A glutamate on one of the target's strands is the landmark of this site, where the starting nanobody lays the backbone of its CDR3 loop against it. The target is a DUF2283 domain-containing protein from an unclassified Pseudonocardia. Every structure and binding effect here is a model's plausible estimate, and none has been measured.

Target sequence: MSVTLELDTSGDVAYLRFERLSADDARRVRTALVEDRQGVMYGALDFENEGKGRMVGLEILNASKRLPGRWLSEGENGE

Starting nanobody: EVQLVESGGGLVQAGGSLRLSCAASGRTDSTKTMGWFRQAPGKERTFVARITLLNGSTYYADSVKGRFTISRDNAKNTVYLQMNSLKPEDTAIYYCAAGLRAFFSGEYDYWGQGTQVTVSS

Numbering runs sequentially along each chain, without an antibody scheme. Mutations are always in the nanobody, and each mutant is made from and compared with the best design so far.

What do lysine in place of Tyr59 and serine in place of Phe103 do? Tyr59, in CDR2, touches target Gly11. Phe103, in CDR3, fills a hydrophobic patch formed by target Val13, Leu33, Met41, Gly43, Ala44 and Leu61, while its backbone bonds to target Glu59.

Result: Predicted affinity falls steeply, and no reliable pose emerges. Serine probably leaves the patch uncovered, though lysine may share the blame.

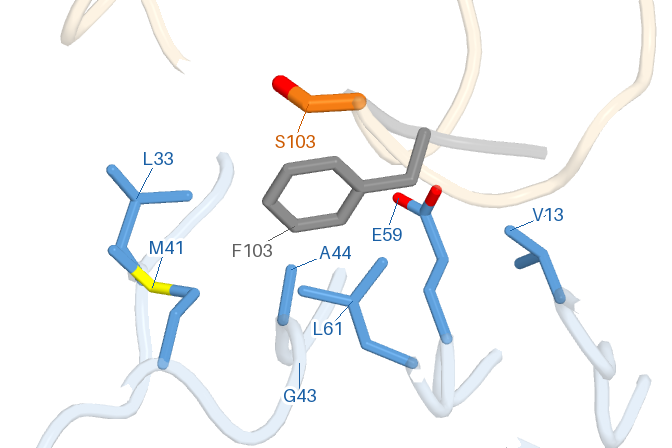
Serine in place of Phe103, overlaid on the earlier pose near target Leu33, Met41 and Leu61, with the old side chain gray, the new orange and target residues blue. In every panel, a dashed line is a polar contact in that particular model; some don't hold up in repeat predictions, and the text doesn't count them.

How about isoleucine in place of Leu54 and glycine in place of Leu100? Leu54, in CDR2, rests on target Thr31 and Leu33, and Leu100, in CDR3, on target Ala26 and Arg27.

Result: The mutant badly underperforms in silico. Ile54 keeps the same partners, but Gly100 has none, and the nanobody's Arg27 and Ser30 lose interactions with target Arg27. Glycine is the likelier cause, since it removes packing and may loosen the loop.

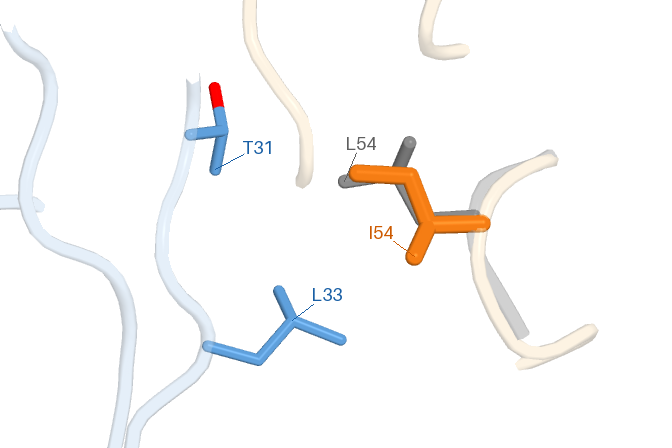
Isoleucine in place of Leu54, beside target Thr31 and Leu33.

What happens with valine in place of Thr52 and asparagine in place of Gly56? Neither CDR2 residue has a lasting contact with the target.

Result: The pair is predicted to strengthen binding, and both mutations are carried forward. Val52 grazes target Leu33, Asn56 makes no stable contact, and the nanobody's Tyr59 now reaches target Leu61. CDR2 may sit better against this nonpolar surface, but neither mutation can be credited alone.

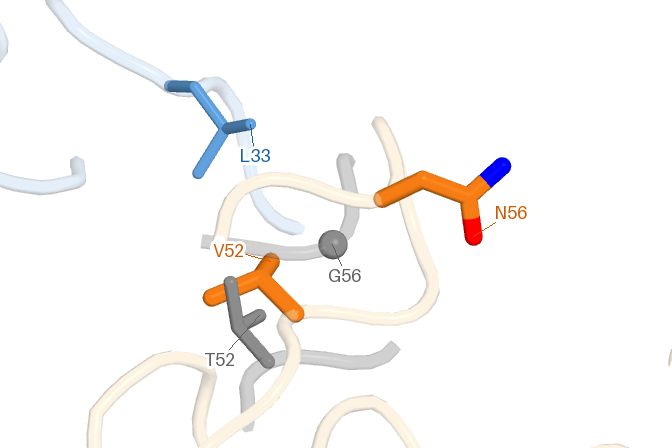
Valine in place of Thr52 and asparagine in place of Gly56, with target Leu33.

What does proline in place of Arg101 do? This CDR3 arginine lies against target Tyr15 and Glu59.

Result: Predicted affinity drops sharply, with no dependable pose. Proline removes a positive charge near the glutamate and restricts the backbone just before the stretch that bonds to it, and either could be responsible.

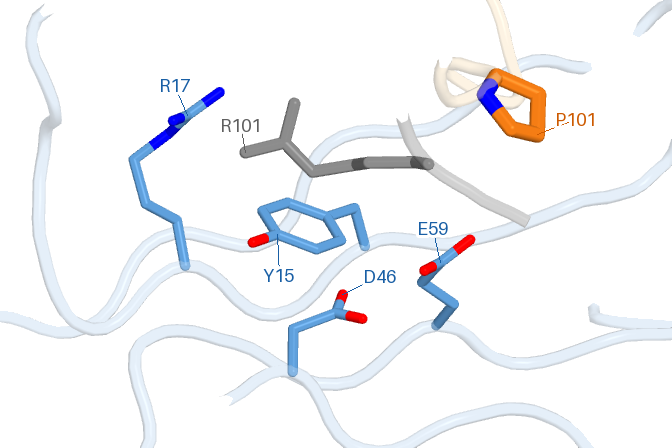
Proline in place of Arg101, overlaid on the earlier pose near target Tyr15 and Glu59.

How does lysine in place of Phe103 fare? The ring covers the target's hydrophobic patch and touches its Glu59.

Result: This mutation alone is predicted to weaken binding greatly, and the model cannot place the nanobody with confidence. A flexible, charged side chain is probably a poor substitute for a flat ring on this greasy surface.

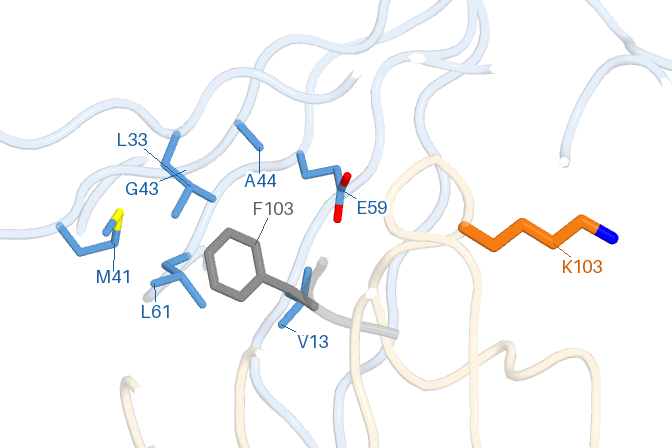
Lysine in place of Phe103, overlaid on the earlier pose near target Leu33, Met41 and Leu61.

What about tyrosine in place of Phe104? In the best design so far, this CDR3 residue only brushes target Asp8 and Val13.

Result: Predicted affinity rises, and Tyr104 is kept. It hydrogen bonds to target Glu6, lies against Asp8, Val13, Tyr15 and Glu59, and bonds to Glu59 through its backbone. Giving Glu6 a polar partner probably helps seat the loop.

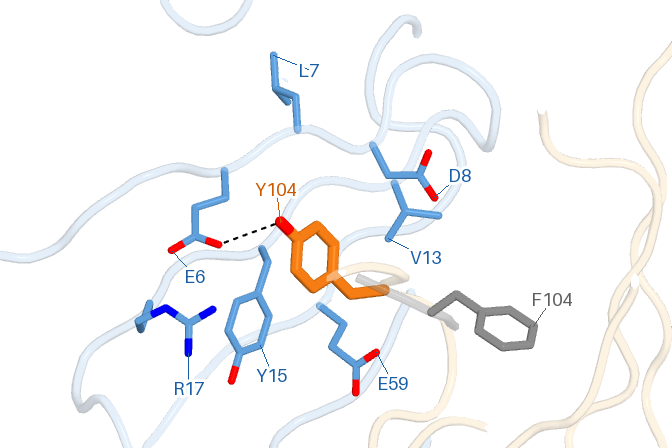
Tyrosine in place of Phe104, among target Glu6, Asp8, Val13, Tyr15 and Glu59.

What follows from glutamine in place of Lys32 and arginine in place of Ser105? Lys32, in CDR1, bonds to the backbone of target Val29 and touches Thr31. Ser105, in CDR3, skims target Asp8.

Result: The mutant underperforms in silico by a wide margin. Gln32 bonds to both of lysine's partners, Arg105 meets target Asp8, and framework contacts around target Ser10 rearrange. These contacts do not explain the loss.

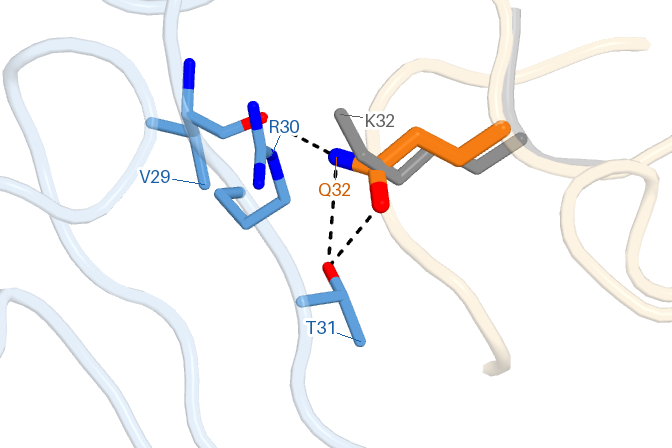
Glutamine in place of Lys32, beside target Val29 and Thr31.

How do threonine in place of Ser30 and phenylalanine in place of Tyr104 compare? Ser30, in CDR1, bonds to the backbone of target Arg27, and Tyr104 to target Glu6.

Result: Together they are predicted to weaken binding. Both new residues still touch the target, but both of those hydrogen bonds disappear. The missing tyrosine hydroxyl probably matters, given its earlier benefit, and threonine may add to the cost.

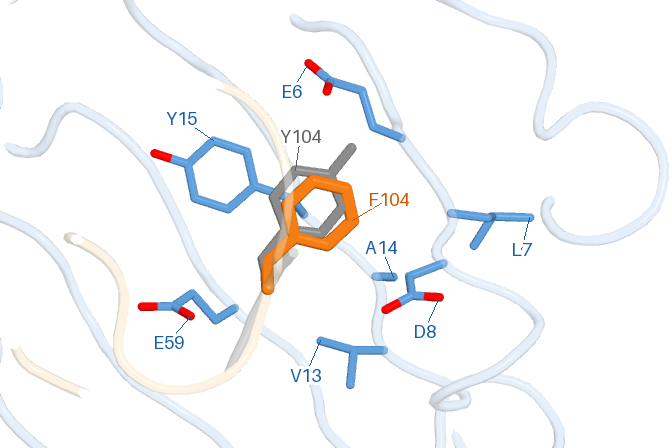
Phenylalanine in place of Tyr104, near target Glu6, Val13 and Tyr15.

What comes of tyrosine in place of Leu54 and leucine in place of Phe103? Leu54 touches target Thr31 and Leu33, and Phe103 occupies the neighboring hydrophobic patch.

Result: Predicted affinity plunges, and no trustworthy pose is found. Leucine may not cover the patch as a ring does, or tyrosine may crowd its edge.

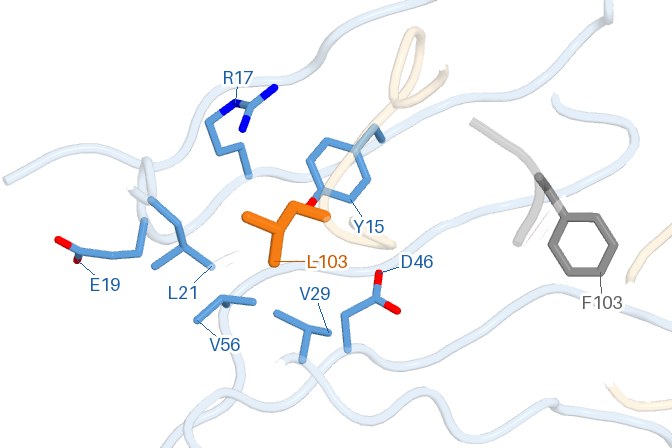
Leucine in place of Phe103, overlaid on the earlier pose, with target Tyr15, Arg17, Leu21 and Val29.

What is the effect of tryptophan in place of Tyr59 and tyrosine in place of Glu107? Tyr59 leans on target Leu61, while Glu107, in CDR3, forms salt bridges with target Arg17 and Arg20.

Result: The mutant underperforms in silico. Trp59 adds contact with target Met41, and Tyr107 touches target Tyr15 and bonds to Arg17. The extra packing may not repay the lost charge pairing.

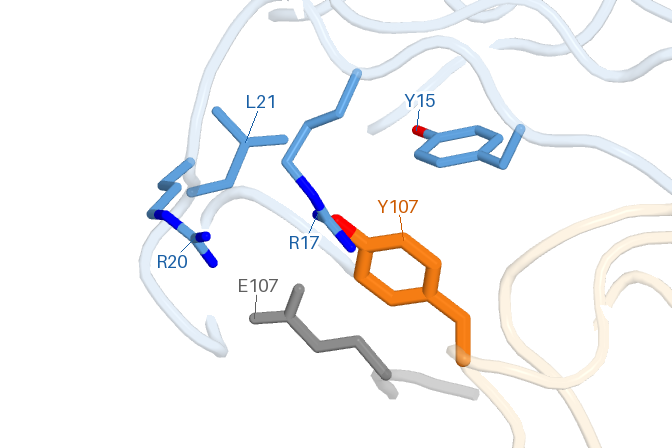
Tyrosine in place of Glu107, near target Tyr15, Arg17 and Arg20.

What do glycine in place of Arg27 and arginine in place of Tyr104 bring? The nanobody's Arg27, in CDR1, touches the target's Arg27 despite their like charges. Tyr104 spans target Glu6, Val13 and Tyr15.

Result: Predicted affinity falls. Neither new residue holds a contact, even with acidic target residues near Arg104. Lost packing at either position may outweigh any relief of repulsion.

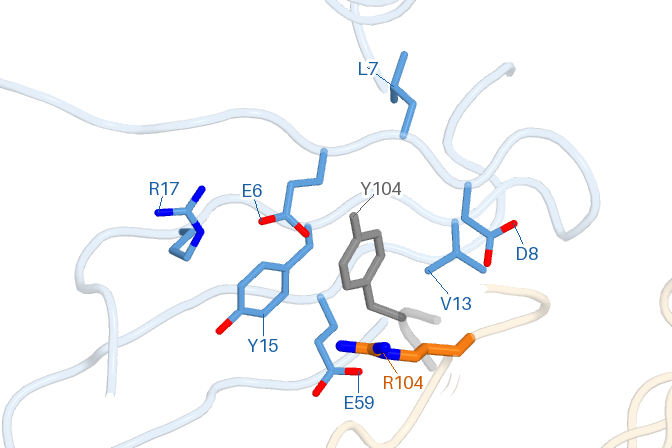
Arginine in place of Tyr104, near target Glu6, Asp8 and Glu59.

What happens with serine in place of Thr33? This CDR1 threonine makes no persistent target contact.

Result: Predicted affinity is essentially unchanged, and the best design so far keeps threonine. Serine also stays clear of the target, so the missing methyl group presumably matters little.

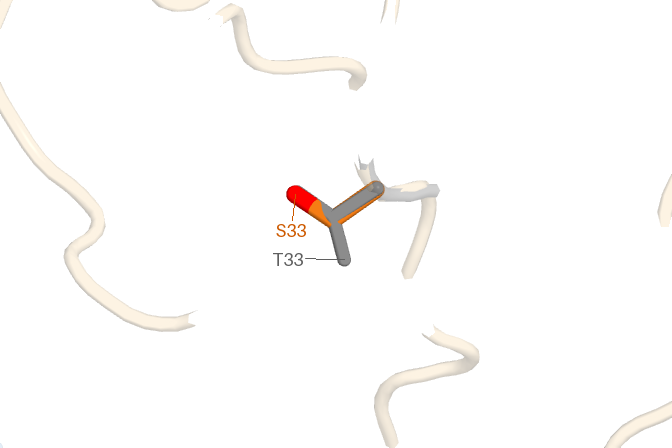
Serine in place of Thr33, with no target residue near enough to draw.

How does tryptophan in place of Glu107 perform? The glutamate pairs with target Arg17 and Arg20.

Result: It is predicted to weaken binding severely. Trp107 bonds to target Glu6, but the salt bridges vanish, as do some framework contacts with target Ser10. As the only mutation here, it suggests that an acid suits this basic spot much better than a bulky ring.

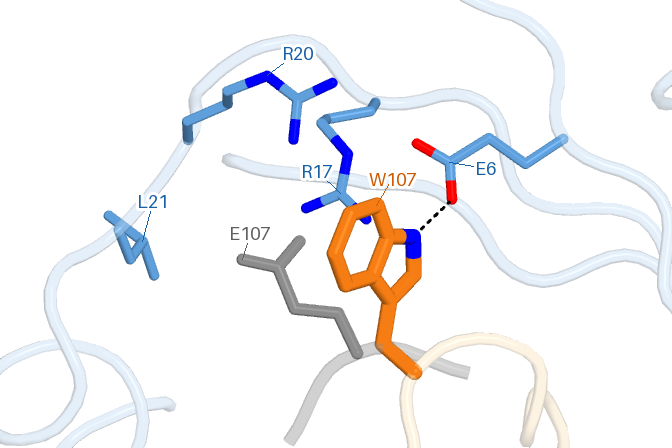
Tryptophan in place of Glu107, with target Glu6, Arg17 and Arg20.

What about asparagine in place of Val52 and phenylalanine in place of Tyr104? Val52 lightly touches target Leu33, and Tyr104 bonds to target Glu6.

Result: Predicted affinity falls a long way. Asn52 still grazes Leu33, but Phe104 cannot make the Glu6 bond, and the nanobody's Tyr59 leaves target Leu61. A polar residue beside Leu33 may compound the loss of the hydroxyl.

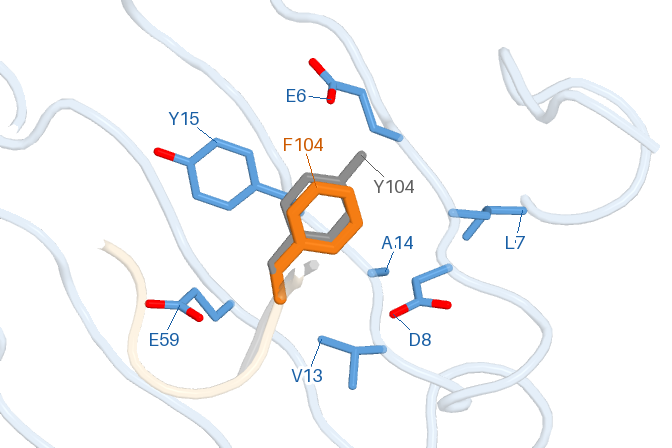
Phenylalanine in place of Tyr104, beside target Glu6, Asp8 and Tyr15.

What does valine in place of Phe103 do? The ring reaches across the target's patch from Val13 to Met41.

Result: The mutant heavily underperforms in silico. Val103 keeps the backbone bond to target Glu59 but loses the whole patch, and the nanobody's Tyr104 loses its bond to target Glu6. Hydrophobicity alone seems insufficient without size and reach.

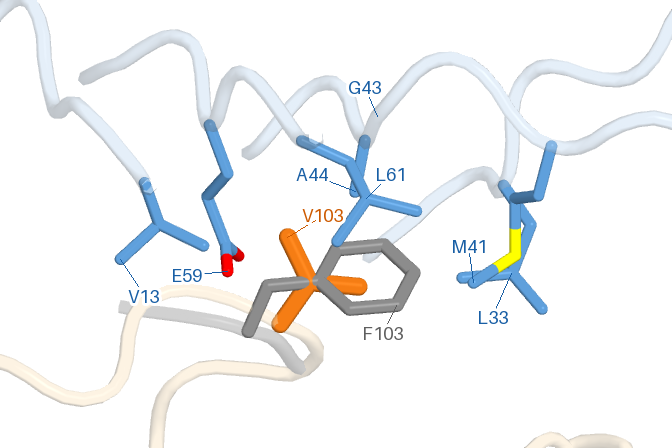
Valine in place of Phe103, near target Leu33, Met41, Glu59 and Leu61.

How do tryptophan in place of Leu54 and isoleucine in place of Leu100 fare? Leu54 contacts target Thr31 and Leu33, and Leu100 contacts target Ala26 and Arg27.

Result: They are predicted to weaken binding substantially. Trp54 retains its partners, but Ile100 reaches only Ala26, and the nanobody's Ser30 and Lys32 each lose an interaction. Extra bulk or altered branching may displace CDR1.

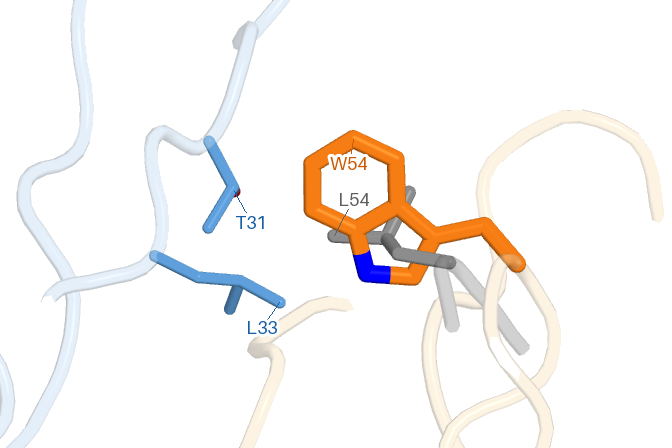
Tryptophan in place of Leu54, against target Thr31 and Leu33.

What follows from tyrosine in place of Arg27 and isoleucine in place of Ala102? The nanobody's Arg27 touches target Arg27, and the backbone of Ala102 bonds to target Glu59.

Result: Predicted affinity declines steeply. Tyr27 makes no lasting contact. Ile102 keeps the backbone bond and reaches target Thr31 and Leu33, while the nanobody's Leu54 loses Thr31 and its Asn55 loses Leu33. Isoleucine may crowd out CDR2, although tyrosine could contribute too.

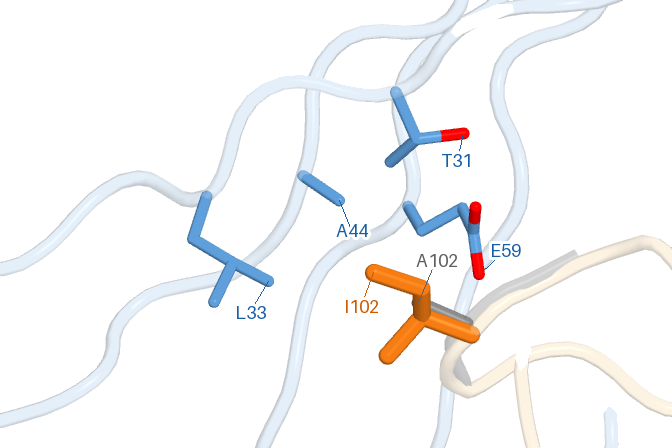
Isoleucine in place of Ala102, near target Thr31, Leu33 and Glu59.

What comes of aspartate in place of Leu54 and phenylalanine in place of Tyr59? Leu54 lies on target Thr31 and Leu33, and Tyr59 on target Leu61.

Result: The pair underperforms greatly in silico. Asp54 loses its hold on the target, and Phe59 shifts to target Met41. A short, charged residue beside Leu33 is the more probable liability, though it is not tested alone.

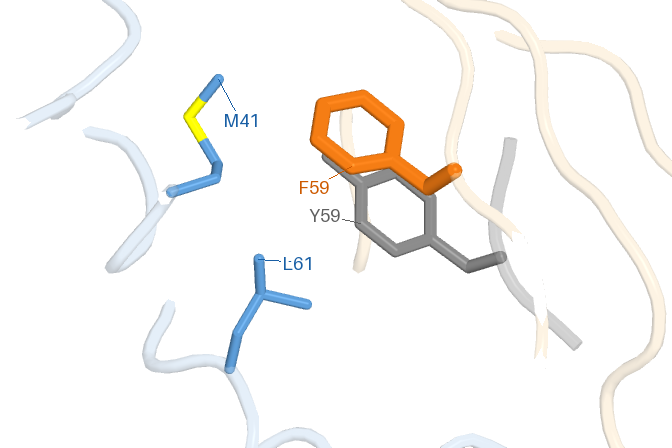
Phenylalanine in place of Tyr59, with target Met41 and Leu61.

What do serine in place of Thr33 and valine in place of Tyr104 do? Thr33 has no regular target partner, while Tyr104 bonds to target Glu6 and touches Asp8, Val13, Tyr15 and Glu59.

Result: Predicted affinity rises, and both mutations are kept. Ser33 stays out of contact and was neutral alone, so valine probably drives the gain. Val104 retains target Val13, Tyr15 and Glu59. The nanobody's Arg101 now forms a salt bridge with target Glu6, although its Glu107 loses target Arg17. The smaller side chain may let arginine take over from tyrosine as Glu6's partner.

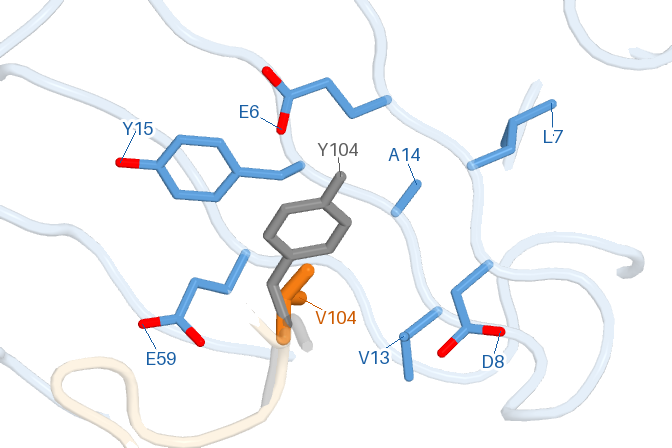
Valine in place of Tyr104, among target Glu6, Val13, Tyr15 and Glu59.

This mutant is the overall best. It carries Ser33, Val52, Asn56 and Val104, has a confidently modelled interface, and far outperforms the starting nanobody in silico.

Final nanobody: EVQLVESGGGLVQAGGSLRLSCAASGRTDSTKSMGWFRQAPGKERTFVARIVLLNNSTYYADSVKGRFTISRDNAKNTVYLQMNSLKPEDTAIYYCAAGLRAFVSGEYDYWGQGTQVTVSS

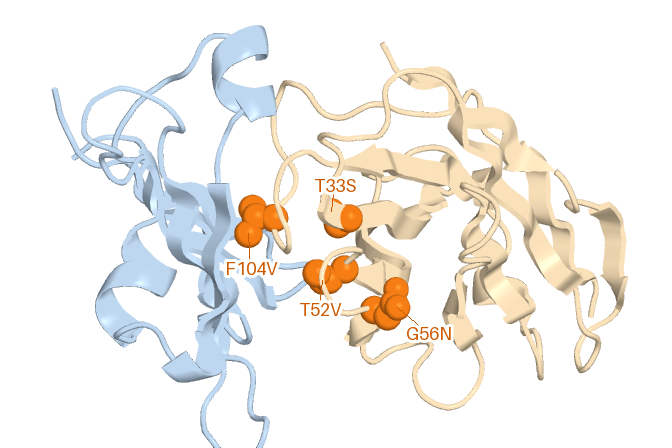
The final complex, with the target pale blue, the nanobody pale orange and side chains that differ from the start as orange spheres.

The predictions favor a CDR3 whose backbone, from position 102 to 104, bonds to target Glu59 while Phe103 covers the patch around target Leu33, Met41 and Leu61. Smaller or charged residues at 103 are disfavored. Position 104 does best packing against target Val13 and Tyr15 while Glu6 gets a partner, either from tyrosine itself or, better, from Arg101 when 104 is valine. Glutamate at 107 suits the target's basic Arg17 and Arg20 region. Proline at 101 and tryptophan at 107 are best avoided.

Evidence at the edges is less certain because those mutations come in pairs. There the predictions favor leucine at 100 against target Ala26 and Arg27, a small residue at 102, and, in CDR2, valine at 52 and leucine at 54 near target Leu33, with Tyr59 on target Leu61. Extra bulk that adds a contact while displacing its neighbors tends to lower predicted affinity.